# Mutating a minibinder against an Acidithiobacillus carbohydrate porin

The target is a carbohydrate porin from Acidithiobacillus.

Target sequence: MMLELDQSGALDGGRYTFKMGFLRNRQKESLATSLGPNMSGFYGIGEYRWQTGPLHWGAFLQGGGAPKPINPVPWYVGGGLQVAGLFSGDRNDALSLGFSRASLRGLPHAETSYELTGIFGVMHGIHLQPDVQVIVHPGGYLPTALVGIMRLEVNFADLLGI

Starting binder sequence: DELDDIRRRALRLARSSSHSSSSDRGGGTIRIDFVVIAQDGKTYFFLFIFNEDDEILLEIVIEIDEDGNVTVYVEVYEDDN

The predicted pose of the binder on its target:
């Protein structure tokens, strides 16, 4: 069963969105597996979008938890900031900065990540998505990882003008 | 092993998207992801190629250890479409 409450509206010339949810996994299991996962959890996300001239901004904050011992991630929090319209009001070009932190049950550290990423249309049919991340305590116990990603998306019909 | 763990993280990162694309209809879209992970004195390079259904077609893994030794792995996947 999943239940979600949604609310949105206008605030100070921008728009907000708030979602809050519950998830309850009811598994029917044999008597031999009566200790099987009966997971329940909650989450919330708030988002605010606004404009300054040609720039379209978005900020969000989210979090959730599933406190039962079966859940490997008892709580998490994350947030970010995005700006679009970097090139003459082209809303397909965006840059985002984000953070997340998740607890990991039975492990010495939470996993924390920081991300800077963008999406840019370089020509008709081609998008580039650079991404740089720092992940502190990956898996709750590993040393810091530095991550770079370059994603190329090619739509051949668009590229060839079909 | 340790390579398999880092590979799974790289693949998960390549499949996640903070900027969703709305163009997924019948256009012959190919996604190419270059992933670099530096951790614990080692560097891993990944090349993933995906079809429009997010199915992997090609994977190349390059591991560079602390001494600069290079190991290369390649896997080609069957496209069922």
């Amino acid at each position: 069963m999943m239940l979600e409450l949604d609310q949105s509206g206008a605030l100070d010339g921008g728009r907000y969105t708030f979602k809050m949810g519950f998830l309850r996994n009811r598994q029917k299991e044999s008597l031999a597996t009566s200790l099987g996962p009966n997971m329940s959890g909650f989450y919330g996300i708030g988002e605010y979008r606004w404009q300054t001239g040609p720039l379209h901004w978005g900020a969000f904050l989210q979090g959730g938890g599933a406190p039962k011992p079966i859940n490997p991630v008892p709580w998490y929090v994350g947030g970010g900031l995005q700006v679009a319209g970097l090139f003459s009001g082209d809303r397909n070009d965006a840059l985002s900065l984000g953070f997340s932190r998740a607890s990991l049950r039975g492990l010495p550290h939470a996993e924390t990540s920081y991300e800077l990423t963008g999406i840019f249309g370089v020509m008709h049919g081609i998008h580039l998505q650079p991404d740089v991340q720092v992940i502190v305590h990956p898996g709750g116990y590993l040393p810091t990882a530095l991550v770079g990603i370059m994603r190329l998306e090619v739509n051949f019909a668009d590229l060839l003008g079909i | 092993d340790e390579l398999d763990d880092i590979r799974r993280r790289a693949l998960r990162l390549a499949r996640s998207s903070s900027h969703s694309s709305s163009s997924d209809r019948g256009g012959g879209t190919i996604r190419i992801d270059f992933v670099v992970i530096a951790q614990d004195g080692k560097t891993y390079f990944f090349l993933f190629i995906f079809n429009e259904d997010d199915e992997i077609l090609l994977e190349i893994v390059i591991e560079i250890d602390e001494d600069g030794n290079v190991t290369v792995y390649v896997e080609v996947y069957e496209d069922d479409n």

All structures here are predicted, and the effect of each mutation is inferred from those predictions rather than measured.

1. F34W leaves the modelled interaction about where it was. Position 34 lies in the binder's first strand, and either residue makes a backbone hydrogen bond with target M150. That bond does not need a particular side chain, and the larger ring finds no new contact. The starting sequence remains the working design.

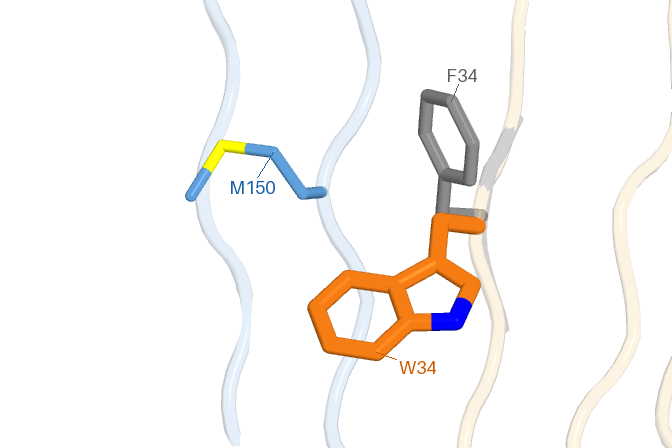
F34W beside target M150, with the old side chain in gray, the new one in orange and target residues in blue. The close-ups each come from a single predicted structure, whose polar contacts are dashed; the text counts only contacts that most of the models share.

2. With I37M, further along the same strand, the modelled interaction gets weaker. Both side chains pack against target V147, so the contacts alone do not explain the loss. One possibility is that β-branched isoleucine supports the strand better than flexible methionine does. I37 stays.

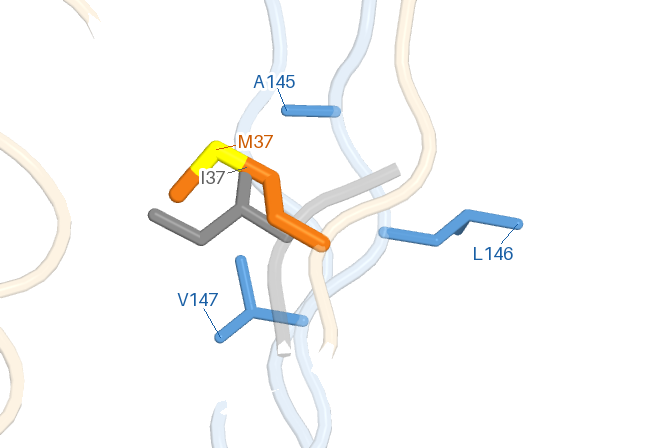
I37M with target A145, L146 and V147.

3. G28N, in the loop before the first strand, makes no real difference to the modelled interaction. The glycine only grazes target V154, N155 and F156, whereas the asparagine makes a backbone hydrogen bond with F156. An extra bond at this end of the strand apparently adds little, and the mutation is not kept.

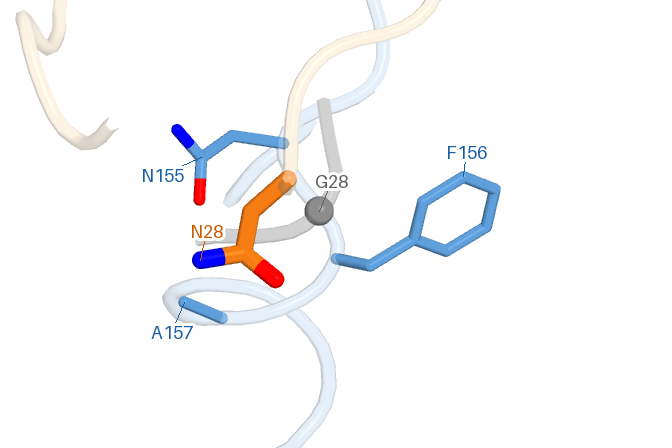
G28N with target N155, F156 and A157.

4. H19D, F34M and I37R go in together, and the modelled interaction becomes much weaker. In the binder's first helix, H19 rests on target T117 and I119, while the aspartate has no stable partner. M34 keeps the backbone bond to target M150. R37 lies against target A145 and V147, bringing a charge to a nonpolar patch, and binder L13 picks up target I149. The lost histidine packing and the arginine's surroundings are both plausible causes, but this step cannot separate them. All three are discarded.

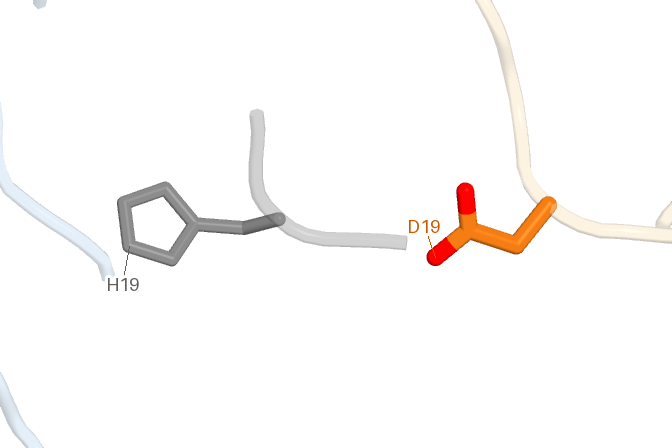
H19D, with the old binder laid onto the new pose and no target residue close enough to be drawn.

5. G28L has essentially no effect on the modelled interaction. Like asparagine, leucine turns the loop's glancing contact into a backbone hydrogen bond with target F156, and elsewhere binder S17 gains a hydrogen bond to target R151. A polar and a nonpolar replacement behave alike, which suggests that this side chain matters little. The working design is still the starting sequence.

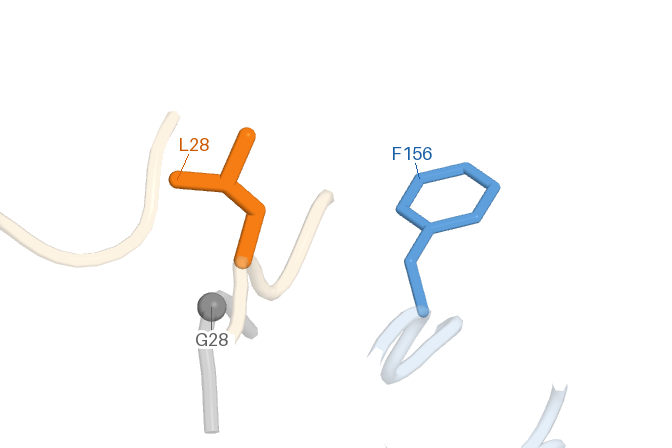
G28L next to target F156.

6. The next step combines S17M, G27P and I32F, and the modelled interaction gets stronger. In the first helix, S17 hardly reaches target R151. Methionine stretches across target Q129, D131, I149 and R151, and its backbone hydrogen-bonds to R151. A long, flexible side chain can lie along both the isoleucine and the carbon stems of the polar residues. P27 in the loop only brushes target N155 and A157, much as the glycine brushed N155. In the strand, F32 keeps the isoleucine's backbone bond and packing with target L152. M17 is the likeliest contributor, though it is not tested alone. All three enter the working design.

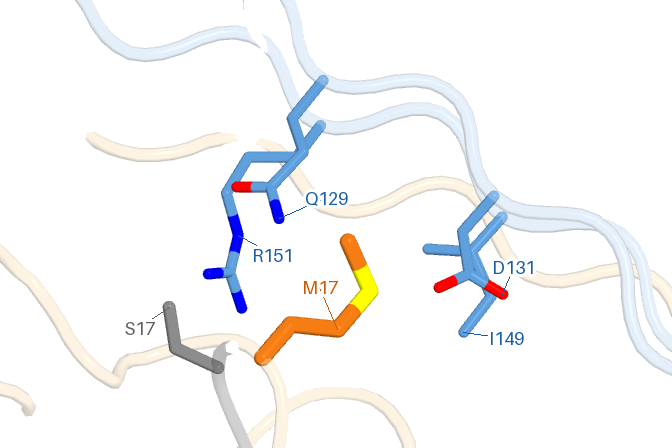
S17M among target Q129, D131, I149 and R151.

7. R31I makes the modelled interaction stronger than that of the step 6 design. In the first strand, R31 packs against target R151, putting two positive charges close together. Isoleucine keeps the packing without the charge and suits a strand well, so relief of repulsion is a reasonable explanation. Around it, binder S18 gains a hydrogen bond to R151, and binder R9 regains the salt bridge to target E111 that it had at the start. The backbone bonds from M17 to target R151 and from G28 to target F156 are lost, and binder R25 in the loop now comes near R151 with its own positive charge. I31 is carried forward.

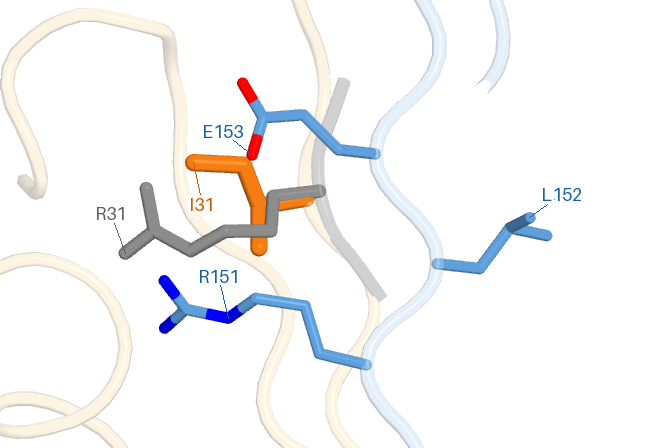
R31I with target R151, L152 and E153.

8. Under G26P, D33L and F34I, the modelled interaction weakens. P26 packs on target N155, which the loop glycine only skimmed, and I34 retains the backbone bond to target M150. L33 still lies against target R151 but cannot form the aspartate's salt bridge. The binder's helix also loses the hydrogen bonds from A14 and S18 to R151, and the R9 bridge to target E111. New packing of H19 on target I119 and H127, and of F32 on target V154, does not make up the difference. The loss of polar partners around R151 is a likely cause, although D33L is not isolated. None of the three is kept.

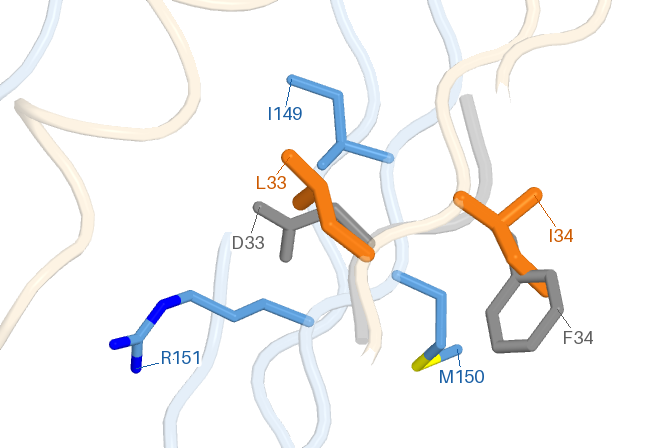
D33L and F34I with target I149, M150 and R151.

9. S20P, I30L and F32P together leave the modelled interaction far weaker. In the helix, S20 hydrogen-bonds to target Q129, while the proline makes no lasting contact. In the strand, L30 keeps its backbone bond to target V154 and its packing on F156, and P32 still bonds to and packs on target L152. Binder T29, however, loses its hold on target E153 and N155, while H19 gains packing on target I119. Proline has no amide hydrogen and fits poorly within helices and strands, so either proline could be straining the structure. The working design is unchanged.

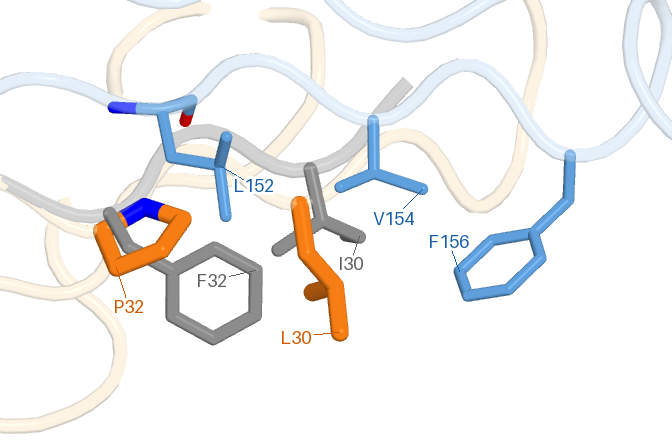
I30L and F32P with target L152, V154 and F156.

10. G28P, V36Q and Q39Y give a weaker modelled interaction. P28 in the loop now packs on target E153, and Q36 in the strand keeps the backbone bond to target G148. At the strand's end, Q39 hydrogen-bonds to the backbone of target P143. Tyrosine gives up that bond, keeps the packing on P143 and A145, and adds L142. The whole pose shifts: binder E2 meets target L142, and I6 meets P138 and A145. Meanwhile L13 leaves target V147, A14 loses its bond to R151, and M17 no longer packs on Q129. The new contacts seem a poor exchange for the helix's original seat, though no one mutation can be blamed. The set is dropped.

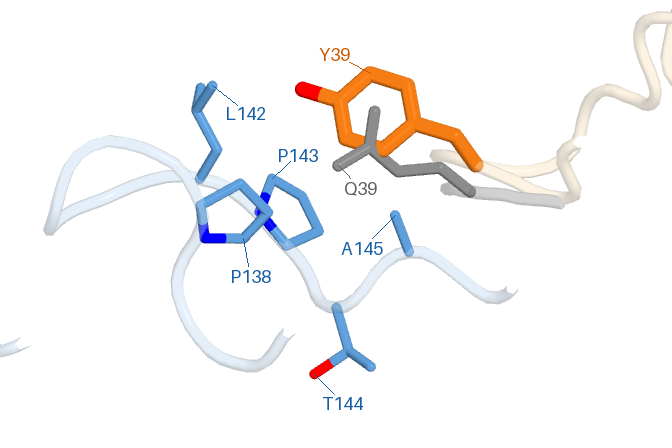
Q39Y with target P138, L142, P143, T144 and A145.

11. When M17N, T29H and I30F are introduced, the modelled interaction gets weaker. N17 hydrogen-bonds to target Q129, as the methionine's backbone does in the working design, but lacks its broad packing over Q129, D131, I149 and R151. Binder S18 also loses its bond to R151. In the strand, T29 packs on target E153 and hydrogen-bonds to N155, whereas histidine only skims them. F30 preserves the contacts with target V154 and F156, while G28 gains a backbone bond to F156 and F32 packs on V154. The losses at 17 and 29 could each account for the result, and the step 7 design stands.

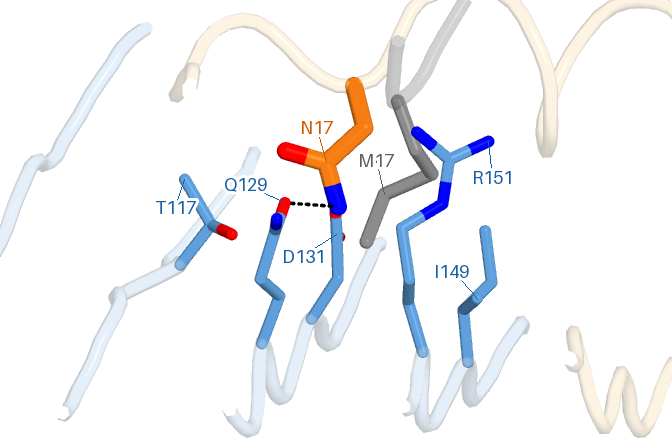
M17N with target T117, Q129, D131, I149 and R151.

12. After A38F, the modelled interaction is much the same. This strand position keeps its backbone bond with target L146, and the ring adds packing on that leucine. There is evidently room for a large side chain, but no clear reward for it, so A38 stays.

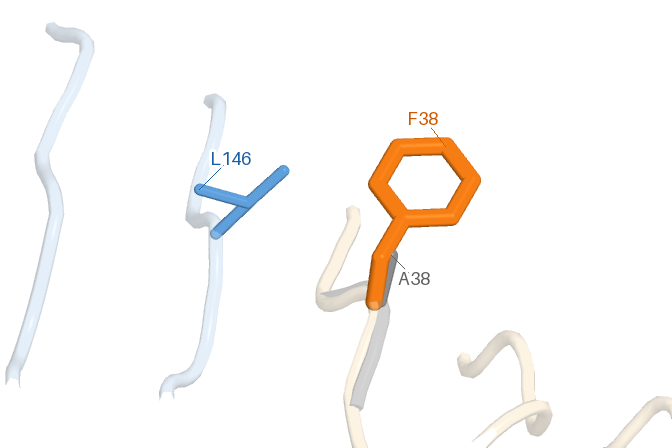
A38F beside target L146.

13. V61T neither strengthens nor weakens the modelled interaction appreciably. The position is in the binder's third strand, where neither valine nor the similarly shaped threonine holds a contact with the target. The backbone bond from binder G28 to target F156 reappears, again without evident benefit. The mutation is not adopted.

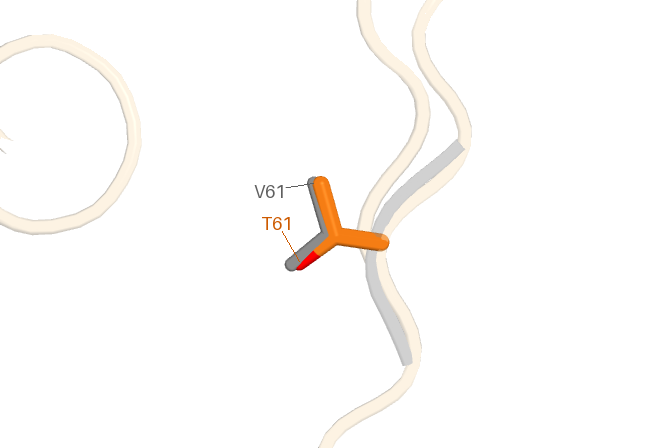
V61T, with no target residue close enough to be drawn.

14. With M17G, I31R and F34L, the modelled interaction is weaker. G17 makes a backbone bond to target R151, but the methionine's packing and its bond to Q129 are gone. R31 packs on target R151 and E153 and again sets a positive charge beside R151, while L34 keeps the backbone bond to M150. Binder S18 loses its bond to R151, R25 moves away from that arginine, and G28 bonds to target F156. The result fits the readings of steps 6 and 7, without showing which loss matters more. These mutations are set aside.

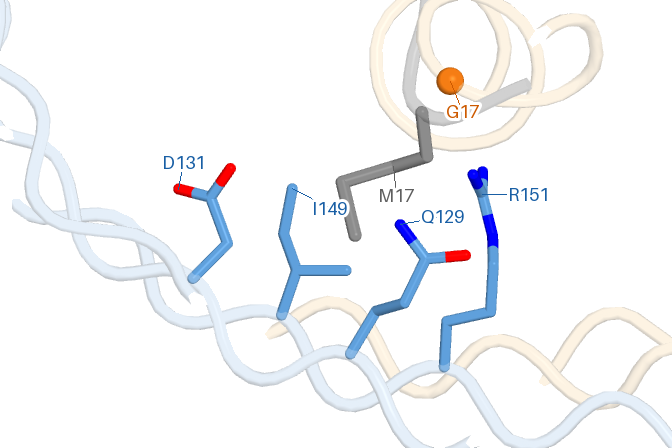
M17G with target Q129, D131, I149 and R151.

15. R9L, in the first helix, leaves the modelled interaction roughly level. Leucine keeps the arginine's packing on target P138 but loses the salt bridge to E111, while binder D5 gains a hydrogen bond to target Y141 and packing on Y141 and L142. Either the bridge contributes little or the new contacts compensate for it. R9 is retained.

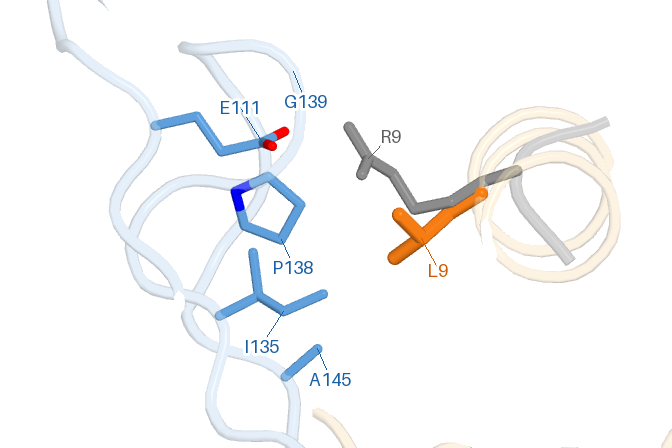
R9L with target E111, I135, P138, G139 and A145.

The best design is the one from step 7, carrying S17M, G27P, R31I and I32F. Its modelled interaction is stronger than the starting binder's, and its interface is predicted with confidence.

Final binder sequence: DELDDIRRRALRLARSMSHSSSSDRGPGTIIFDFVVIAQDGKTYFFLFIFNEDDEILLEIVIEIDEDGNVTVYVEVYEDDN

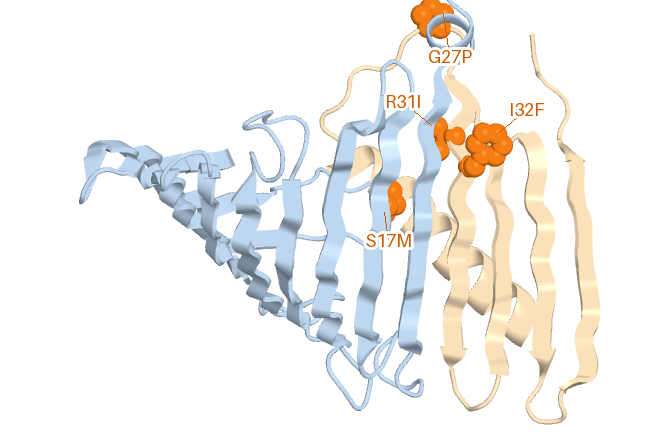
The final complex, with the target in pale blue, the binder in pale orange and side chains that differ from the start as orange spheres.

The predictions favor a binder that pairs a strand with target L146 to V154, through backbone bonds from positions 30, 32, 34, 36 and 38. Tryptophan at 34 and phenylalanine at 38 are tolerated without gain. Between these positions, the favored design sets V35 on target I149 and I37 on V147, where isoleucine does better than methionine. Polar T29 and Q39 hydrogen-bond to the target at the strand's two ends.

Around target R151, the clearest preference is for nonpolar isoleucine over arginine at binder position 31. Steps with several mutations also point, less firmly, to an acidic residue at 33 and a long nonpolar side chain at 17. The helix adds L13 on target V147 and hydrogen bonds from S18 to R151 and from S20 to Q129. The single mutations tried at 9, 28 and 61 make little difference.

The predictions argue against a positive charge at 31. On the weaker evidence of combined mutations, they also disfavor a charge at 37, aspartate at 19, a short side chain at 17, loss of the D33 salt bridge, and proline within the contacting helix or strand.